The target is a cupin domain-containing protein from Thalassospira.

Target sequence: MEKPTENHPDHGKPVVDVHDGVKLLDSGVNFVGEQVSYPPGKAKIKSMLATMAPGQKTGWHKHGVPTYGYILEGQITVDYGDAGKTTYHAGEGVLEAMDYWHEGVNDGDVPARVVVVFMGAEGAENVIYKPDAPSD

Starting antibody Fv, with VH and VL each numbered sequentially: VH: EVQLVQSGAEVKKPGESLKISCKGSGYTFTDYIIGWVRQMPGKGLEWMGDIYPKTGWTYYSEKFKVQVTISADKSISTAYLQWSSLKASDTAMYYCARKTPYISGWLDYWGQGTLVTVSS VL: DIVMTQTPLSLSVTPGQPASISCRSSQSLVNIFEYNALHWYLQKPGQSPQLLIYEASKRFEGVPDRFSGSGSGTDFTLKISRVEAEDVGVYYCMQAFTPALTFGQGTKVEIK

Predicted complex (target, then binder):
């Protein structure tokens, strides 16, 4: 269960070093320079593990609440339109855009797996979907 | 006009190999996943696996992953379903279908089906 | 695998009357974008399946407006407001919440 260190003088049992951490995110500002804000009201947090096959895309959207993504496996390229484009790889934390339209695409050749956390409130919209121009 | 045209019906004996095809037209073939679906006589639909033709990435149902091989030749907009050694229980209708690239992944256009009959 | 259960498995309908088909999943199908990864197909006699409804409630292009889908999470319904002779066939729901797609057993709709 525990991942021991071998530096402990007690030769029988390893000690888990609870101070070993990897910073994934420590910011209120996302890739496009936007300061995100918590919605008012009673908290309602939703989290999901998403899998995106190669070539899959999210569609253009934005978030009504602060949203955190962690790339477990693979990669996701996010297009923020005129604000730029970047690729997030396994091991990276992502603070999503709230007032900027964006689209995620798995342009890699293996499945991408992402933990998504909507840090929302009752009544707040976690996802606001941009209508597809070709489909309407 | 989006079309998926499959190869013709096959009559085979147990132990023989077989490769059937699905040719897409009327769209950018490499922008969509192709899925294969089995329908045994008088039965419902079973998803077998997917291929993303752009990269050749495949994902199989656990039931089918050791029984068939899915492949594609993007230069001719064609996906394939292949058996190395057919069994009588492989007798079925096989459909290919185009899967949209969105996360909800629906099968919007289907081939006409390929009837495979395996009997001694 | 997510199990999809349809009821009824067979339905005999007087022409012009409504029909309703239920589909239940073994777990929620609501994806991260708040859409239900639940789709409905019709297989007419001797034909390939064809898409009717995607994401629980959206009609595919060319599908008549007498077809409607509803529901969310684990419980979904396909309704035909006035059944016509051309609507006979087997109706399937399918989940795409996971990469391993699964279909319901099918509901055979006949005209009586």

All structures and binding outcomes here are computed predictions, with no experiment behind them.

Problem: In the starting design, VL I32 rests against target M48 and F118, while VL E34 forms a salt bridge with target K46 and a hydrogen bond to N126. What does VL I32Y+E34H do?

Solution: Predicted binding is weaker, so the start remains the current lead. The variant has no reliable pose. Losing the negative charge beside target K46 may be responsible, though the bulkier tyrosine could also contribute.

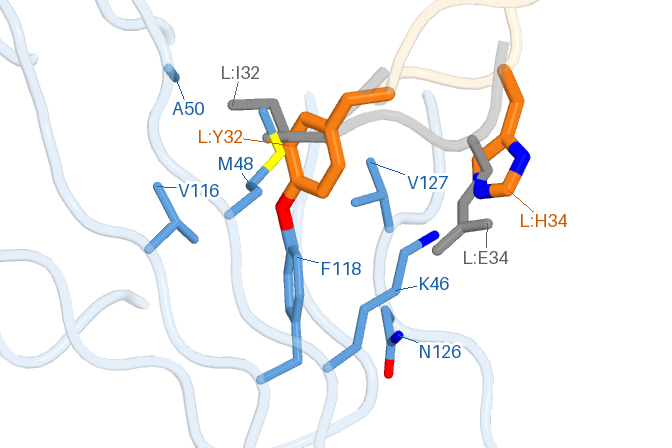
VL I32Y+E34H near target K46, M48, F118 and N126, with old side chains gray, new ones orange and target residues blue. These views use one predicted model apiece and draw its polar contacts as dashes; the discussion ignores those that don't recur across predictions.

Problem: VH Y102 lies against target K57 and G59 and makes a backbone hydrogen bond to Q56. VL N31 only grazes target M48. How does VH Y102R + VL N31F fare?

Solution: It underperforms in silico and is dropped. Its placement on the target is uncertain. An arginine near target K57 might be repelled, but the effects of the two edits cannot be separated.

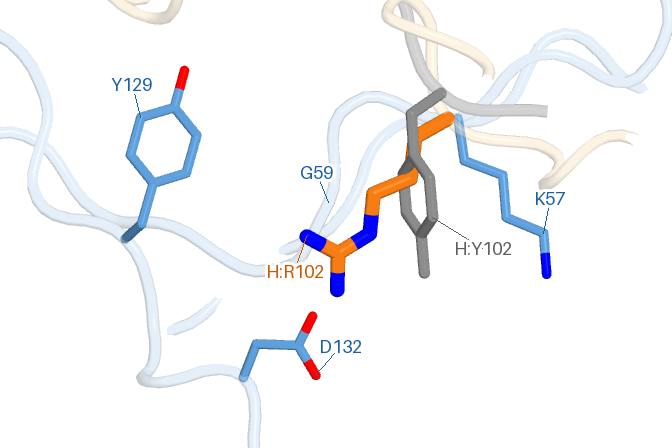
VH Y102R with target K57, G59, Y129 and D132.

Problem: VL V30 makes marginal contact with target K46 and M48. Does VL V30L change anything?

Solution: Predicted binding is about the same, and valine stays. Leucine merely brushes target M48, suggesting that the extra carbon finds little to pack against.

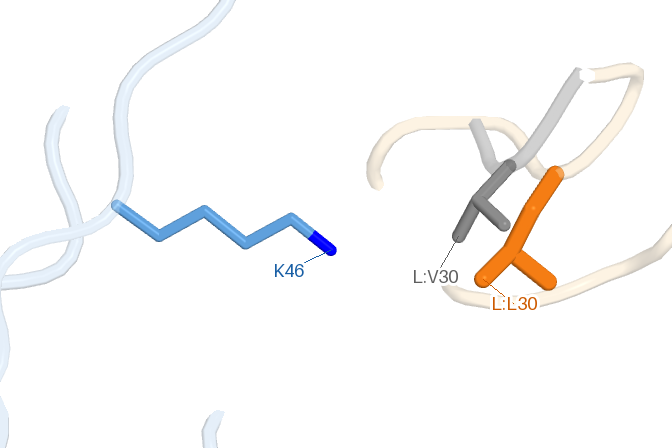
VL V30L beside target K46.

Problem: VL E34 pairs with target K46 and hydrogen-bonds to N126. What happens with VL E34S alone?

Solution: The modelled interaction gets weaker, so glutamate is retained. No dependable pose emerges, but this single edit shows that the position matters. Serine is short and neutral, and probably cannot make up for the lost salt bridge.

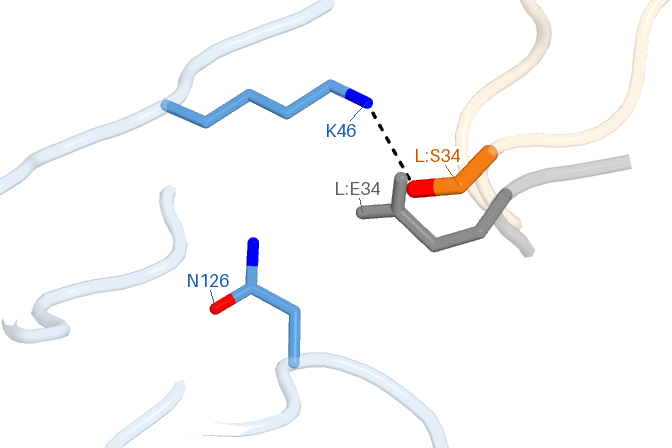
VL E34S with target K46 and N126.

Problem: VH W57 covers target A53, P54 and P111, and VL E34 engages target K46 and N126. What follows from VH W57Y + VL E34G?

Solution: The pair is predicted to destabilize the complex and is set aside. The new contacts cannot be assigned with confidence. Glycine removes the same charge that serine does, which could explain the result, and the smaller ring's share is unknown.

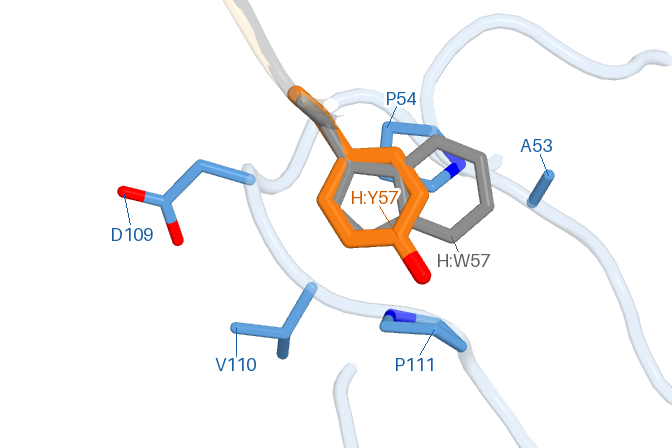
VH W57Y near target A53, P54, D109 and P111.

Problem: VH Y52, in CDR-H2, leans on the target loop at P54 and G55. How does VH Y52K compare with the current lead?

Solution: Predicted binding is weaker, and tyrosine stays. The variant does not settle into a trustworthy pose. A flat ring plausibly suits this proline and glycine surface better than a flexible, charged chain.

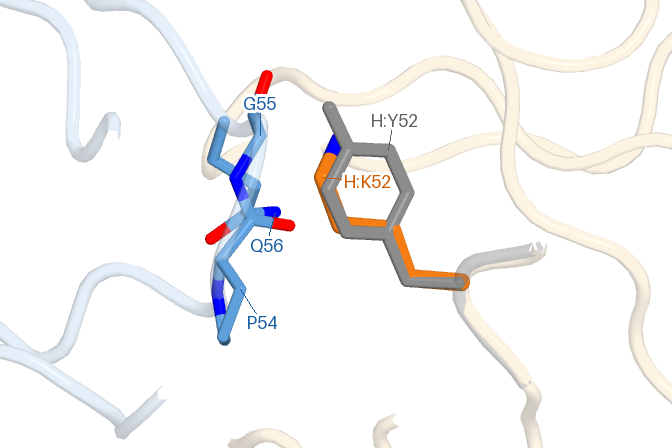
VH Y52K, laid onto the earlier design's pose, with target P54, G55 and Q56.

Problem: VL F33, in CDR-L1, contacts target T58, H61 and V127. What is the effect of VL F33V?

Solution: This variant outperforms the start by a wide margin in silico and becomes the current lead. Valine keeps only the contact with target T58, but VH I103 now packs against target K57, and VL E34 against target N126 and V127. The phenyl ring may have been holding the surfaces apart, so that a compact nonpolar residue lets other positions sit closer.

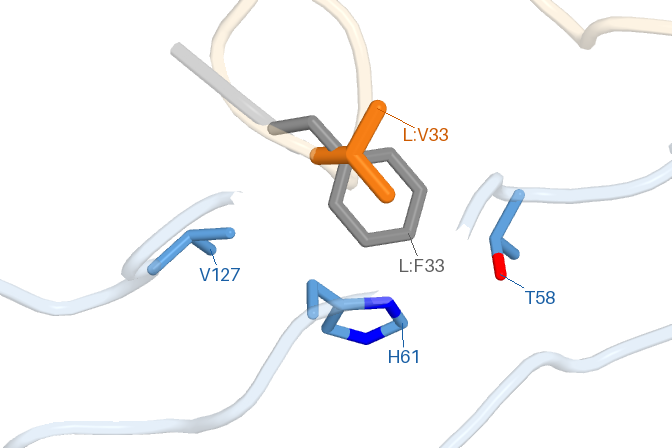
VL F33V with target T58, H61 and V127.

Problem: VH W57 in CDR-H2 spans target A53, P54 and P111. How does VH W57V turn out?

Solution: It underperforms the current lead in silico and is not kept. Valine touches target P54 and D109 but misses A53 and P111. VL P99 picks up target A53, while VH Y52 loses target P54. Tryptophan's broad face probably bridges the two prolines in a way that valine cannot.

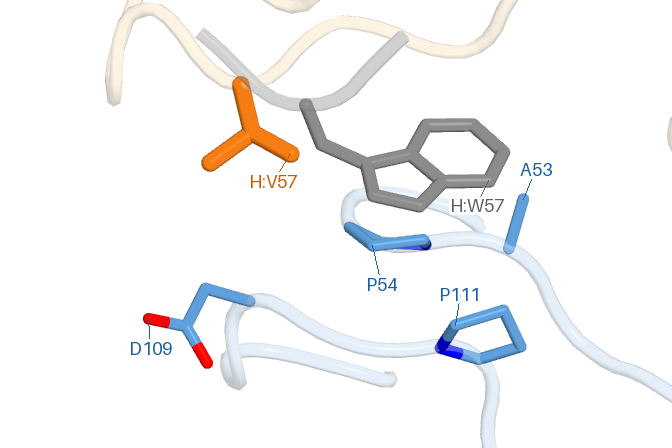
VH W57V among target A53, P54, D109 and P111.

Problem: VL N31 has only faint contact with target M48, as VL P99 does with target T51. What does VL N31R+P99A bring?

Solution: The modelled interaction gets much weaker, and both edits are discarded. There is no reliable pose, and such light original contacts do not explain so large a loss. Arginine may fit poorly near the nonpolar target M48, or alanine may alter CDR-L3, but neither is tested alone.

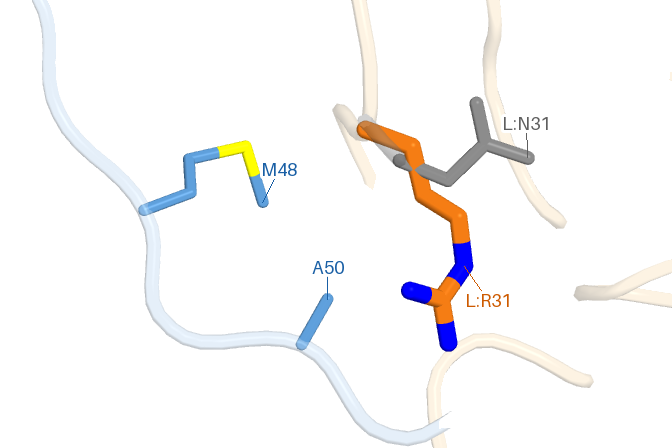
VL N31R, overlaid on the earlier design's pose, with target M48 and A50.

Problem: VH I33, in CDR-H1, scarcely reaches target A53 and P54. What happens with VH I33Y?

Solution: The edit is predicted to stabilize the complex and joins VL F33V in the current lead. Tyrosine forms a hydrogen bond to the backbone of target P54. Its length and hydroxyl group appear to turn a glancing contact into a specific one.

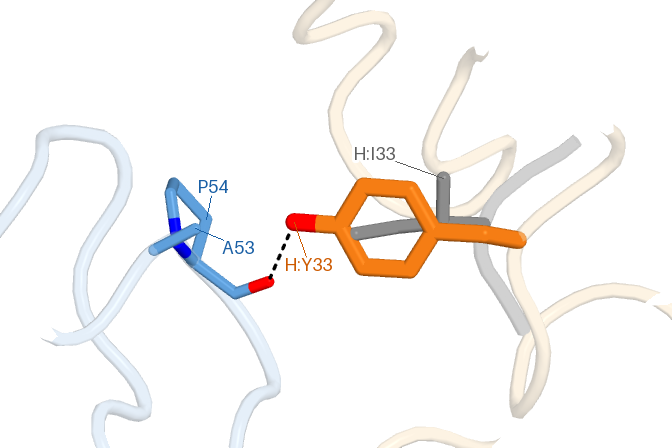
VH I33Y next to target A53 and P54.

Problem: In the current lead, VL I32 sits on target strand residues M48, A50 and M52. Does VL I32F make a difference?

Solution: The modelled interaction is essentially unchanged, so isoleucine stays. Phenylalanine keeps those contacts and adds target T58, while VH I103 trades target T58 for Q56. The patch seems to accept either hydrophobic residue, with the ring mainly redistributing the packing.

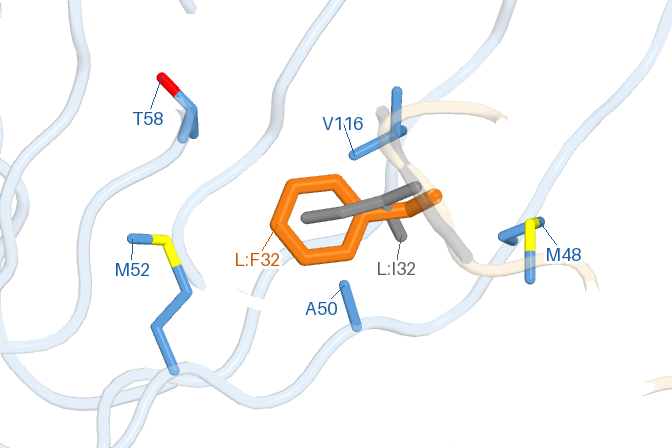
VL I32F with target M48, A50, M52 and T58.

Problem: VL V33 now touches target T58 and Y129. How does VL V33W fare?

Solution: Predicted binding is weaker, and valine remains. Tryptophan keeps both contacts and also reaches target H61 and V127, as the original phenylalanine does. Both aromatic residues trail valine, which suggests that bulk here costs more in overall fit than the added contacts return.

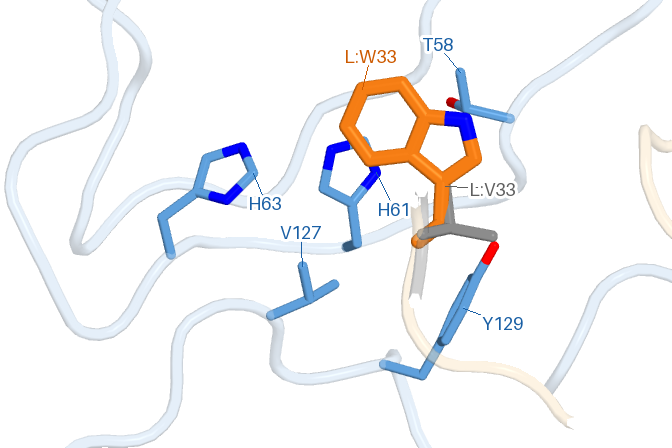
VL V33W among target T58, H61, V127 and Y129.

Problem: VH Y52 lies over target P54 and G55. What comes of VH Y52F, which removes its hydroxyl?

Solution: The variant is about level with the current lead in silico and is not adopted. Phenylalanine contacts the same residues. Taken with the lysine result, this points to the ring as the useful part of the side chain.

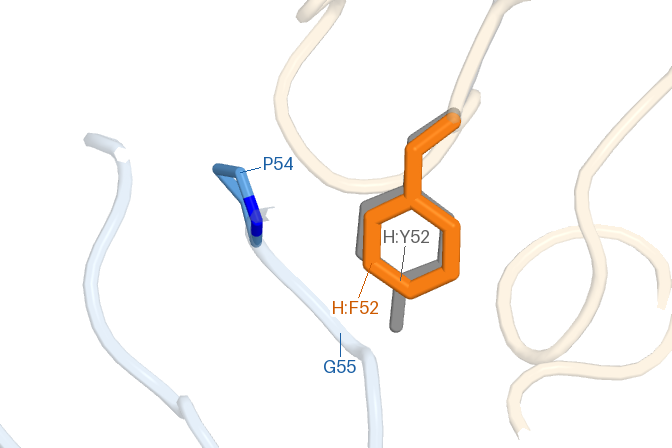
VH Y52F beside target P54 and G55.

Problem: VL V33 offers a nonpolar surface to target T58 and Y129. What does the similarly sized but polar VL V33N do?

Solution: It is predicted to destabilize the complex, so valine is kept. Asparagine packs against both residues and hydrogen-bonds to the target T58 backbone and to Y129, while VL I32 gains target V116. These contacts do not account for the loss. Stripping water from the amide may cost more than its new bonds repay.

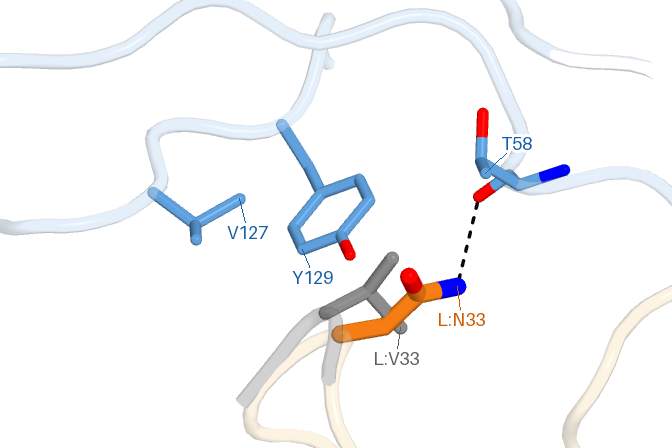
VL V33N with target T58, V127 and Y129.

Problem: VL Y35 rests on target Y129, and VL P99 now has no consistent contact with the target. What is the result of VL Y35R+P99L?

Solution: Predicted binding is stronger, and both edits enter the current lead. Arginine still lies against target Y129, and leucine reaches target A53. Arginine can interact favorably with an aromatic ring and leucine adds nonpolar surface, so either or both could be responsible.

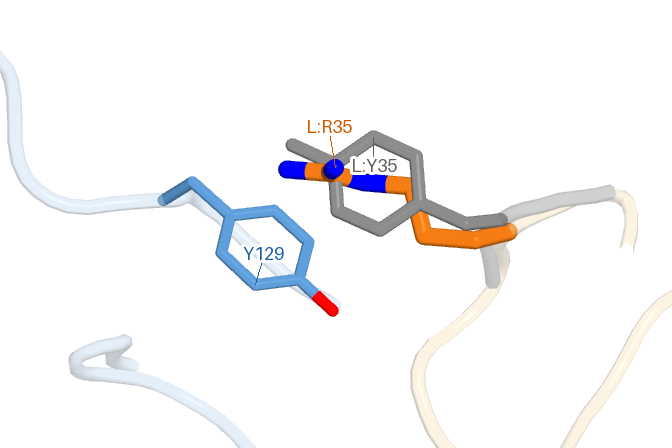
VL Y35R beside target Y129.

The best design overall carries VH I33Y and VL F33V+Y35R+P99L, and it far outperforms the start in silico.

Its sequence: VH: EVQLVQSGAEVKKPGESLKISCKGSGYTFTDYYIGWVRQMPGKGLEWMGDIYPKTGWTYYSEKFKVQVTISADKSISTAYLQWSSLKASDTAMYYCARKTPYISGWLDYWGQGTLVTVSS VL: DIVMTQTPLSLSVTPGQPASISCRSSQSLVNIVERNALHWYLQKPGQSPQLLIYEASKRFEGVPDRFSGSGSGTDFTLKISRVEAEDVGVYYCMQAFTLALTFGQGTKVEIK

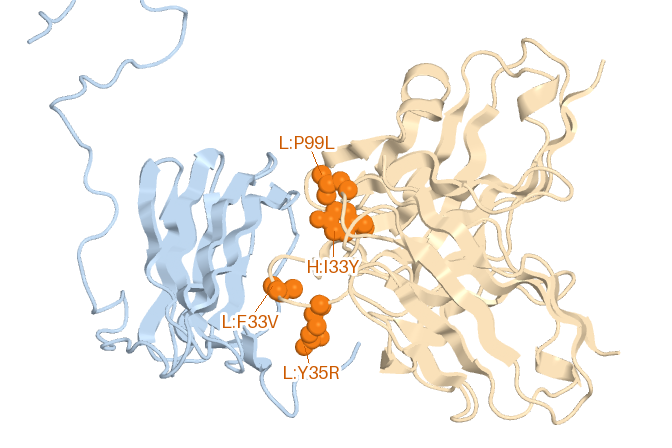
The whole final complex, with the target pale blue, the binder pale orange and side chains that differ from the start as orange spheres.

The predictions favor a binder that covers the target loop from A53 to G59 with aromatic VH side chains. These include a broad tryptophan at VH 57, tyrosine or phenylalanine at VH 52, and a tyrosine at VH 33 that bonds to the target backbone. In CDR-H3, VH P101 and I103 pair backbone to backbone with target K57, with VH Y102 packed alongside.

On VL, they favor a hydrophobic residue at 32 over target M48, A50 and M52, a compact nonpolar valine at 33, and glutamate at 34 facing target K46 and N126. Arginine at VL 35 and leucine at VL 99 are supported only as a pair.

The modelled results argue against removing the VL 34 charge, putting a large aromatic or asparagine at VL 33, shrinking VH 57 to valine, or placing lysine at VH 52. At VL 33 especially, they favor a side chain that fits over one that simply touches more of the target.